A lone tyrosine stands out among the charged, polar and aliphatic side chains that line a largely helical site on excisionase from Providencia. This site was the target for a nanobody (VHH) of 122 residues, whose sequence was varied in rounds. Each round applied swaps to the best design so far, called the template. All structures and binding outcomes described here came from computation, and none was measured.

Target sequence: MTLDNAYMTTKDVCEHLRISSRTLDRRRKRAVLPFPEPDCSYQGSENRWFKYKVLEWQTKDSELSKASRK

Starting nanobody: QVQLVETGGGLVQAGGSLRLSCAASGNTSGIIMMGWYRQAPGKQRELVAAINSQGLTAYADSVQGRFTISRDNAKNAVYLQMNSLTPEDTAVYFCNADSLLRGRRPEFKDYWGQGTQVTVSS

Co-folded model of the target and the binder:
Amino acid sequence: MTLDNAYMTTKDVCEHLRISSRTLDRRRKRAVLPFPEPDCSYQGSENRWFKYKVLEWQTKDSELSKASRK
Amino acid sequence: QVQLVETGGGLVQAGGSLRLSCAASGNTSGIIMMGWYRQAPGKQRELVAAINSQGLTAYADSVQGRFTISRDNAKNAVYLQMNSLTPEDTAVYFCNADSLLRGRRPEFKDYWGQGTQVTVSS
């Protein structure tokens, strides 16, 4: 697996979304639109997500929040 | 309710370039993200590139630096500029649009084009 700008670590995700790692954990366990599972996760190594999955989730989460506001 | 039409596929020699286009029509106001996927025979469909309504992009590792996705909001179209093509890029390329369907229970719905063949010869 080639590691480059196409992957985001937990730190990268938290910085990108401007949330804490604890908040990210809650989003991963959320029943409605959970944050996606990592694309690369080995015992003893950092979780990594394809940037596309983070972008897709971020976009959907933002749009759902707008749709639910009064 | 959304129709997607891909154009620009074809046969090209290795090292060459192609530009794919995808135009969306129908009820396009709910589209939040568009992108390109590809599928080679015997392989799973994989993401190539995606772009959201704010212009943020993401690319597969295998195409980073060679492919560029862009969007024309006025035309509800996305484009994929493919440079430095290799035989491993040979696949059917599908346009995808993801929409938020508003209503009593908002939901997301994917729409897919019929695909366009890209063949890269050595």
């Amino acid at each position: 697996m080639t590691l480059d700008n196409a992957y985001m670590t937990t730190k990268d995700v938290c910085e990108h979304l401007r949330i804490s790692s604890r908040t990210l954990d809650r989003r991963r366990k959320r029943a409605v639109l959970p944050f996606p599972e990592p694309d690369c996760s080995y015992q003893g190594s950092e979780n990594r997500w394809f940037k596309y999955k983070v972008l897709e989730w971020q976009t959907k989460d933002s749009e759902l929040s707008k749709a639910s506001r009064k | 309710q959304v129709q997607l039409v891909e154009t620009g596929g074809g046969l090209v020699q290795a090292g060459g370039s192609l530009r794919l286009s995808c135009a969306a029509s129908g009820n396009t106001s709910g589209i939040i993200m568009m992108g390109w996927y590809r599928q080679a025979p015997g392989k799973q469909r994989e993401l190539v590139a995606a772009i959201n309504s704010q212009g943020l992009t993401a690319y597969a590792d295998s195409v980073q630096g060679r492919f560029t996705i862009s969007r024309d909001n006025a035309k509800n179209a996305v484009y994929l500029q493919m440079n430095s093509l290799t035989p491993e890029d040979t696949a059917v390329y599908f346009c995808n649009a993801d929409s938020l369907l508003r209503g009593r229970r908002p939901e997301f719905k994917d729409y897919w084009g019929q695909g366009t063949q890209v063949t890269v010869s050595s």

Residues are numbered sequentially along each chain, without an antibody numbering scheme. In the starting model, that tyrosine, target Y52, lay against the nanobody's L47 and A58. Further along the helix, target L55, E56, T59, K60, E63 and L64 met side chains from the three CDR loops.

## Round 1: D98V

D98V made the modelled interaction stronger, and the variant became the template. In CDR3, D98 had formed a salt bridge with target K60 but also sat close to the like charge of target E56. Valine only grazed K60. Removing the repulsion, and the cost of stripping water from a carboxylate, probably outweighed the lost bridge.

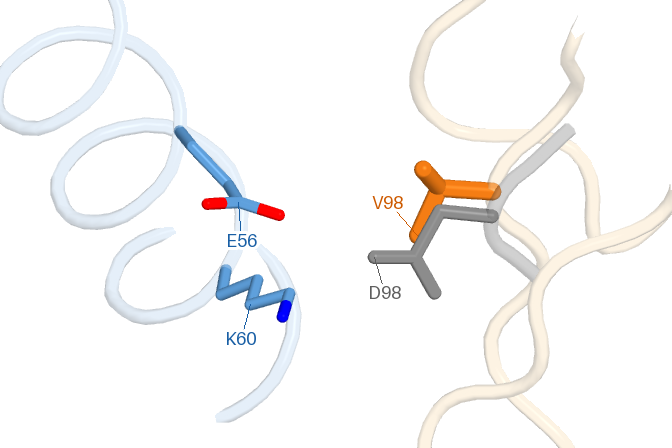
D98V beside target E56 and K60, with the old side chain in gray, the new one in orange and target residues in blue. The close-ups each come from a single predicted structure, whose polar contacts are dashed; only those that persist from model to model count as bonds in the text.

## Round 2: V98W

With V98W, the nanobody was expected to be a much weaker binder. Valine had made only light contact with target K60, whereas the tryptophan variant could not be placed reliably on the target. The position seemed to lack room for a large ring, so valine stayed.

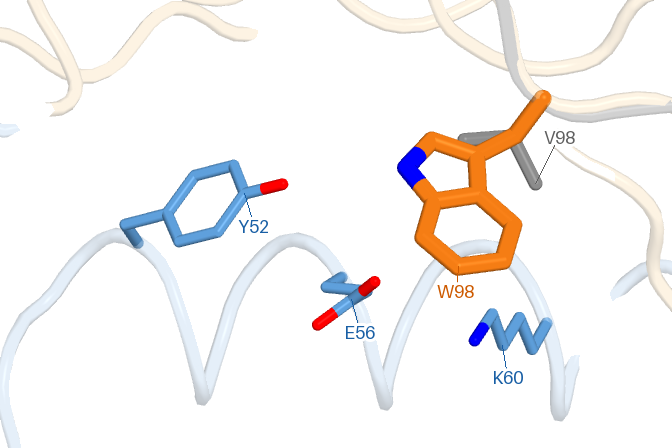
V98W with target Y52, E56 and K60.

## Round 3: F108W

F108W weakened the modelled interaction. The CDR3 phenylalanine had rested on target K60 and L64, where a flat nonpolar ring suits a lysine's hydrocarbon stem and a leucine. No dependable pose emerged with tryptophan, suggesting that its broader ring fitted this surface less well.

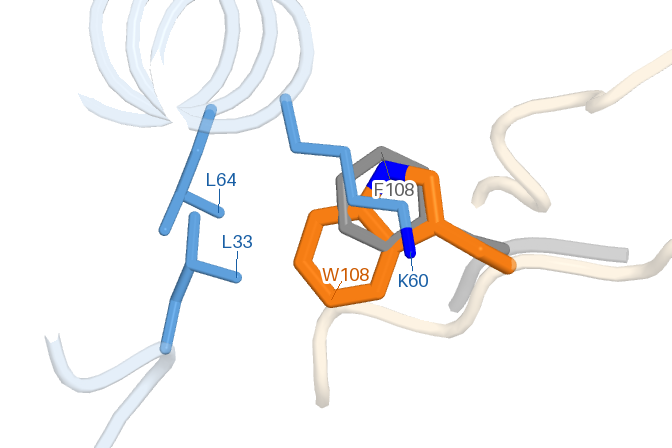
F108W with target L33, K60 and L64.

## Round 4: N52H

After N52H, predicted binding was far weaker. In CDR2, N52 had both lain against target T59 and hydrogen-bonded to it. Histidine can also form hydrogen bonds, but its bulkier, rigid ring may have been unable to reproduce that geometry. The variant's position on the target was left uncertain.

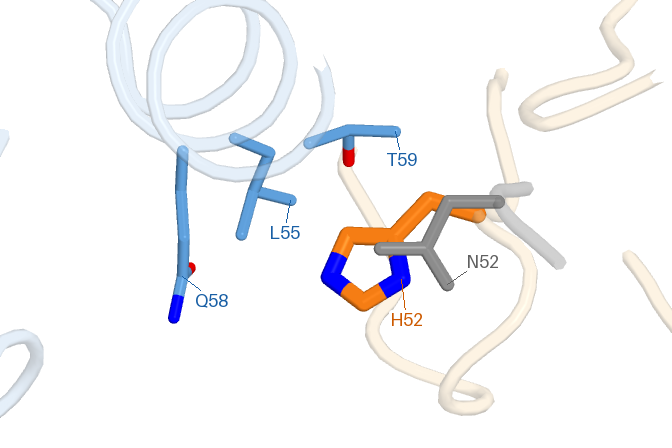
N52H with target L55, Q58 and T59.

## Round 5: I32Y+A58W+F108Y

The combination I32Y+A58W+F108Y was expected to be a much weaker binder. In the template, I32 of CDR1 covered target T59, K60 and E63, A58 of CDR2 met target K51 and Y52, and F108 met target K60 and L64. All three swaps added bulk at occupied positions, and the complex could no longer be modelled with confidence. Crowding was plausible, but no single swap could be blamed.

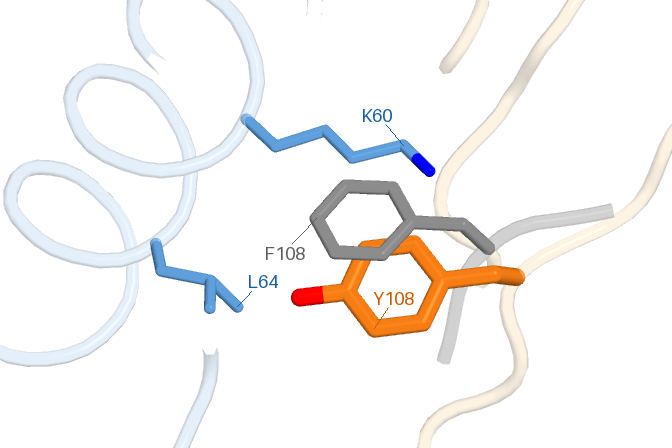
F108Y with target K60 and L64, the variant laid onto the earlier design's pose.

## Round 6: T57Y

T57Y left the modelled interaction about as strong as before. The CDR2 threonine had skimmed target K51 and L55, and tyrosine did likewise while also brushing target M1. Framework Q64 gained packing and a hydrogen bond to the backbone of target D4, without evident benefit. The ring apparently found little to bury itself against, and the template kept threonine.

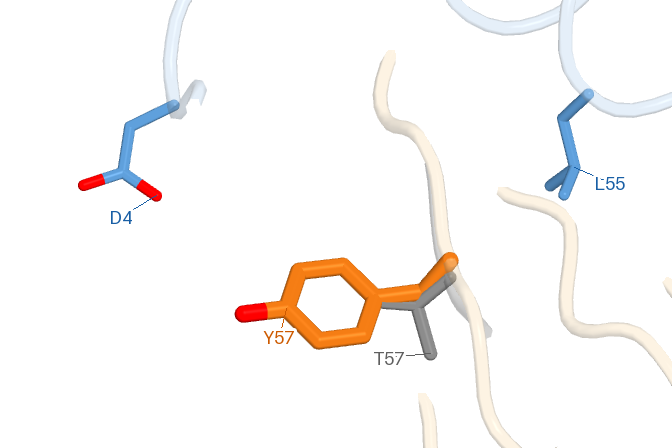
T57Y with target D4 and L55.

## Round 7: A58L

A58L gave a weaker predicted binder. The nanobody's alanine had fitted against target K51 and Y52, but the leucine variant had no trustworthy pose. A methyl group allows a close approach to the target's tyrosine, which a longer, branched side chain may have prevented.

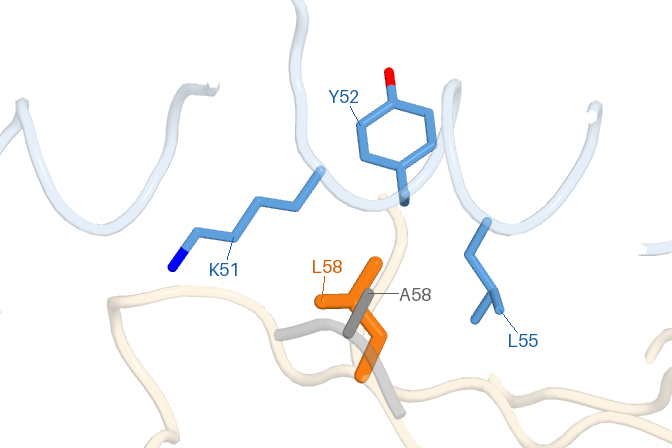
A58L with target K51, Y52 and L55.

## Round 8: A50Y

The modelled interaction became weaker with A50Y. In CDR2, A50 had packed against target Y52, while the new tyrosine lost that contact and only brushed target E56. The nanobody's M33 gained contact with target T59, but this did not compensate. Here too, a small side chain seemed the better neighbour for the target's aromatic ring.

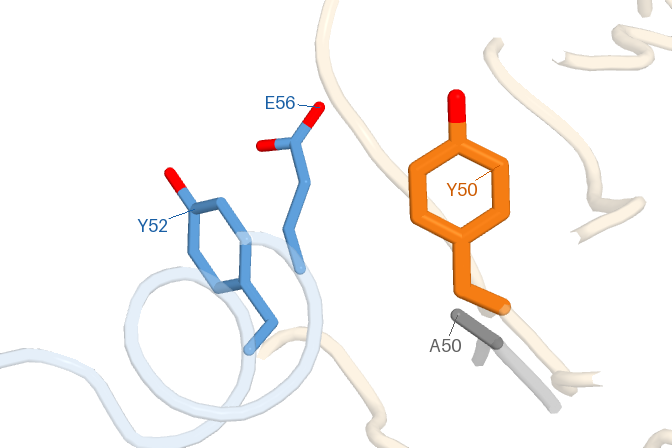
A50Y with target Y52 and E56.

## Round 9: I32V+S53N+R102L

I32V+S53N+R102L made no appreciable difference to predicted binding and was not carried forward. Valine at nanobody position 32 kept target T59 and E63 but lost K60. In CDR2, asparagine turned the faint contact of S53 with target E63 into a hydrogen bond. In CDR3, leucine grazed target A67 just as R102 had, and P106 gained packing on target L64. Gains and losses may have cancelled, or each may have been small.

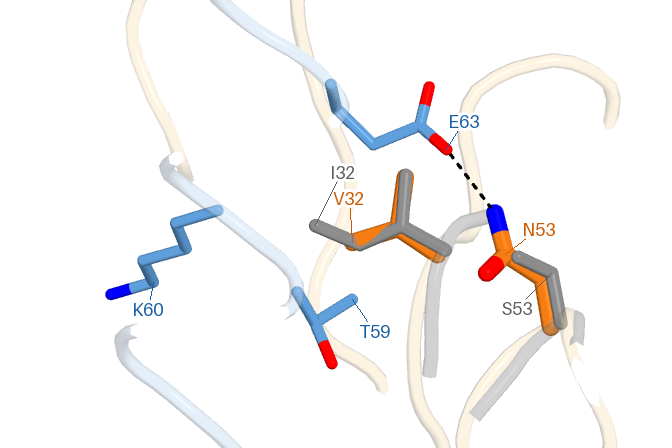
I32V and S53N with target T59, K60 and E63.

## Round 10: I32F+R102S+F108Y

Predicted binding was much weaker for I32F+R102S+F108Y. No reliable arrangement replaced the contacts of I32 with target T59, K60 and E63, or of F108 with target K60 and L64. Since R102 had only skirted target A67, the other two swaps were likelier causes. As in round 5, an aromatic residue at position 32 came together with F108Y, so their effects remained inseparable.

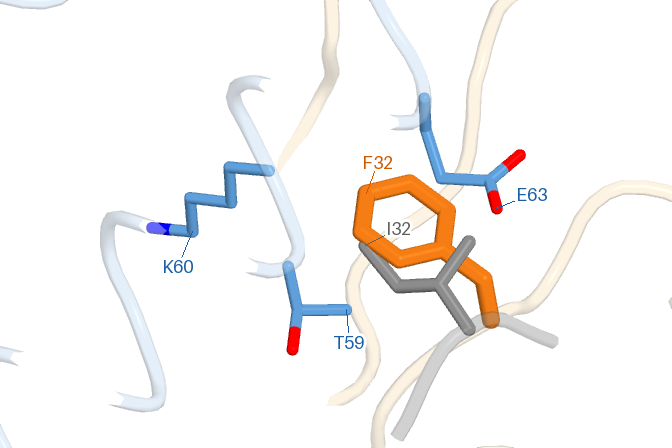
I32F with target T59, K60 and E63.

## Round 11: I32P+L56T+T57S

I32P+L56T+T57S produced a weaker modelled interaction. Proline retained the contact of I32 with target E63 but gave up T59 and K60. In CDR2, threonine still lay on target L55 as L56 had, and serine at 57 stayed marginal to target K51 and L55. The nanobody's F108 gained contact with target E63. Reduced nonpolar coverage of the helix could explain the decline, although proline may also have altered CDR1.

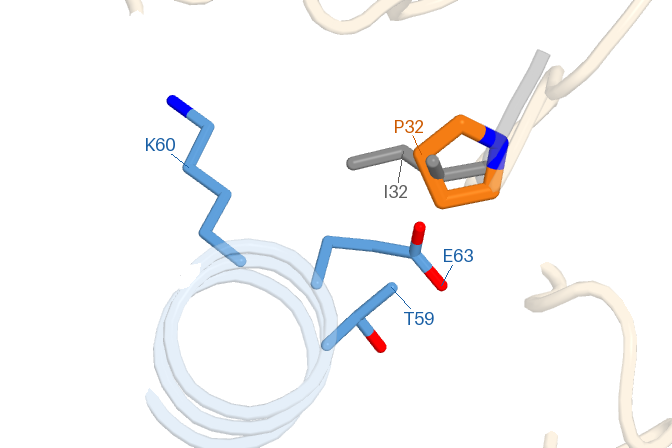
I32P with target T59, K60 and E63.

## Round 12: N52L

The N52L variant was expected to be a weaker binder. Leucine packed on target Y52 and L55, abandoning the asparagine's packing and hydrogen bond at target T59. Its neighbours adjusted: I32 lost target T59, M33 traded target L55 for T59, and P106 reached target L64. Together with N52H, this suggested that the position needed a compact polar group able to pair with the threonine.

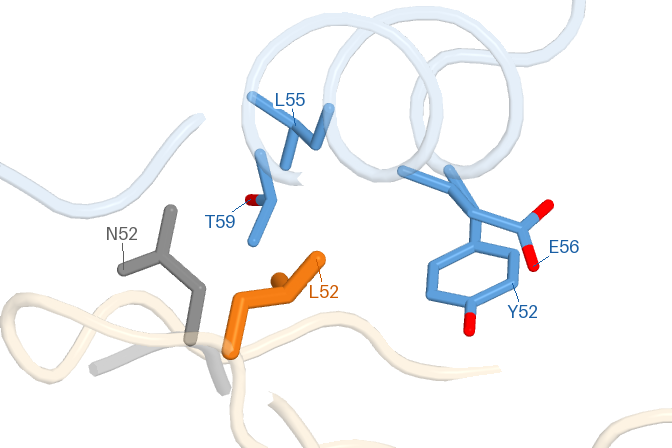
N52L with target Y52, L55, E56 and T59.

## Round 13: A58M

A58M greatly weakened the modelled interaction. The alanine's fit against target K51 and Y52 gave way to a complex with no well-defined pose. Methionine is unbranched and flexible, yet it fared even worse than leucine, which pointed to a shortage of space rather than a problem with branching.

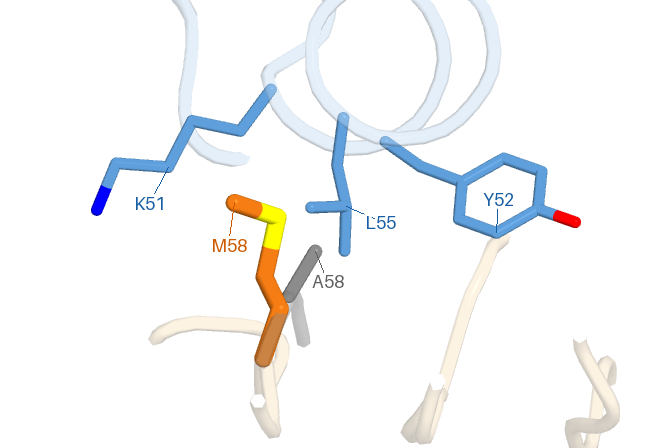
A58M with target K51, Y52 and L55.

## Round 14: R102Q

With R102Q, predicted binding was essentially unchanged, and arginine was retained. Both side chains made only glancing contact with target A67. The positive charge apparently contributed little in this template, consistent with the neutral result of the combination containing R102L.

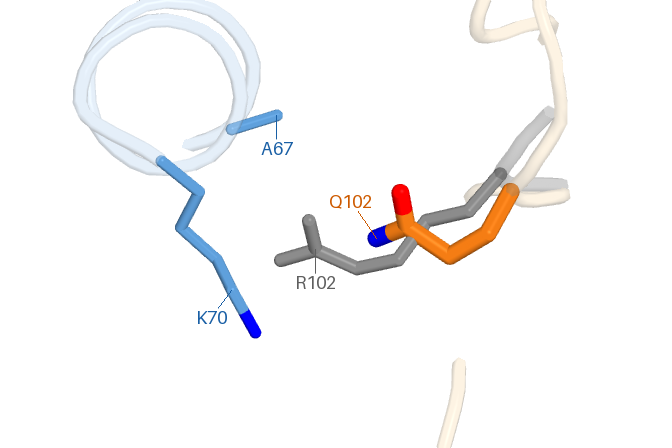
R102Q with target A67 and K70.

## Round 15: F108E

F108E yielded a far weaker predicted binder. Glutamate might in principle have paired with target K60, but it removed the ring that covered K60 and L64, and no credible pose remained. Given that tryptophan had also lost ground, this position seemed to require both nonpolar character and a particular size.

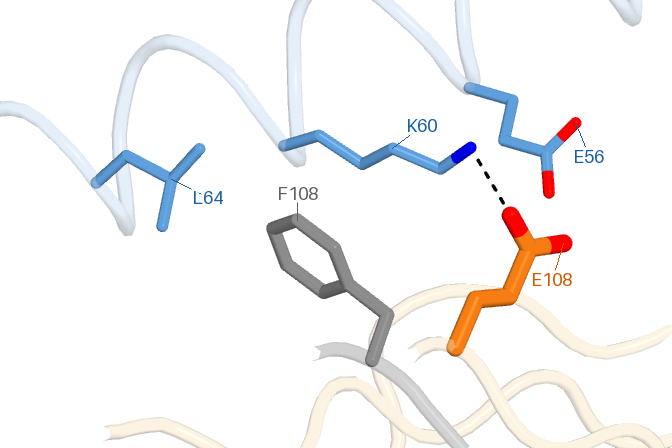
F108E with target E56, K60 and L64.

## Round 16: M33F+T57Q+F108Q

The modelled interaction was much weaker after M33F+T57Q+F108Q. In the template, M33 of CDR1 lay against target Y52, L55 and E56, T57 was peripheral, and F108 covered target K60 and L64. The variant's placement was too uncertain to assign new contacts. Losing the ring at 108 could have sufficed, so the round gave no separate verdict on the other swaps.

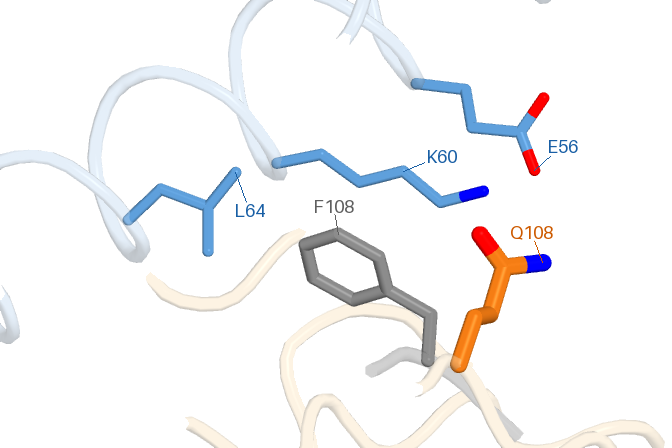
F108Q with target E56, K60 and L64, the variant laid onto the earlier design's pose.

## Round 17: S53L+Q54Y+L56M

S53L+Q54Y+L56M was expected to be a stronger binder, and all three CDR2 swaps entered the template. Leucine packed against target E63, which S53 had scarcely reached. Q54 had held no steady contact, whereas tyrosine hydrogen-bonded to target S62, E63 and K66, helped by a hydroxyl that can both donate and accept. Methionine preserved the contact of L56 with target L55, and L100 and P106 of CDR3 gained packing on target L64. Extending the interface along the helix probably helped, though no swap was tested alone.

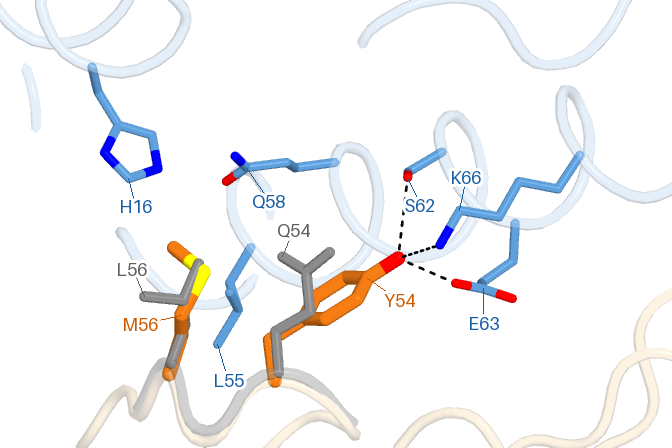
L56M and Q54Y with target H16, L55, Q58, S62, E63 and K66.

## Round 18: M33I

M33I strengthened the modelled interaction and was carried forward. The CDR1 methionine had lain on target L55 and E56, and isoleucine kept E56 while exchanging L55 for T59. The nanobody's N52 gained packing on target L55 and its M56 on target Q58, while F108 lost contact with target L33. A shorter, less flexible side chain may have let CDR2 settle more snugly on the helix.

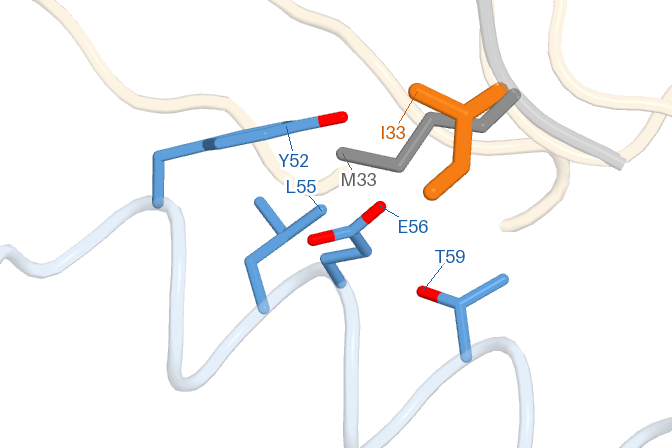
M33I with target Y52, L55, E56 and T59.

## Round 19: T57K

For T57K, predicted binding stayed about level, and the template was kept. T57 had by then formed a backbone hydrogen bond to target K51, whereas lysine only skimmed target K51 and L55. The nanobody's F108 regained contact with target L33. As with tyrosine, the side chain at 57 seemed to matter little, although the contacts did not show why losing the bond cost so little.

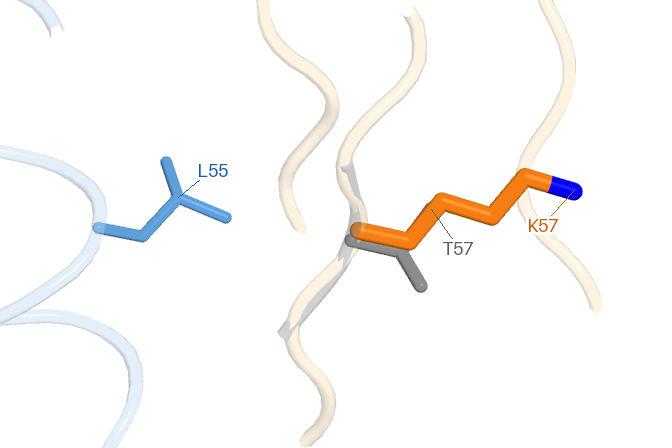
T57K with target L55.

## What the target favored

The best design was the template from round 18, carrying M33I+S53L+Q54Y+L56M+D98V. It was expected to be a much stronger binder than the starting nanobody, with moderate confidence in its modelled interface.

Final nanobody: QVQLVETGGGLVQAGGSLRLSCAASGNTSGIIIMGWYRQAPGKQRELVAAINLYGMTAYADSVQGRFTISRDNAKNAVYLQMNSLTPEDTAVYFCNAVSLLRGRRPEFKDYWGQGTQVTVSS

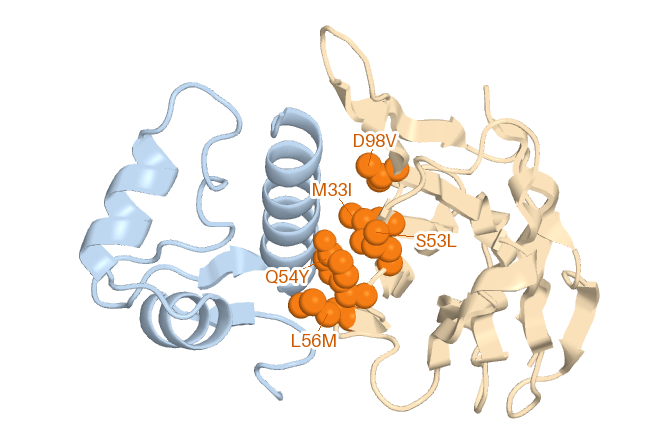
The whole final complex, with the target in pale blue, the nanobody in pale orange and side chains that differ from the start as orange spheres.

The predictions favored a close, mostly nonpolar fit along the target helix from K51 to K66. Around target Y52, the nanobody did best with alanines at 50 and 58, alongside framework L47. Target T59 called for the compact hydrogen-bonding N52, flanked by aliphatic side chains at 32 and 33, with isoleucine preferred to methionine at 33. Target K60 and L64 were best covered by phenylalanine at 108, and a small neutral valine at 98 was preferred to an acid near target E56.

Further along, the predictions favored L53, Y54 and M56 as a set. In the final model, these residues respectively packed on target E63, hydrogen-bonded to target E63 and K66, and lay against target Q58. Nanobody positions 57 and 102 tolerated the single swaps tried, although R102 formed a salt bridge with target E63 in the final model and might matter more there. The changes to avoid, by these predictions, were added bulk at 50 or 58, a large ring at 98, histidine or leucine in place of N52, and a larger or polar replacement for F108.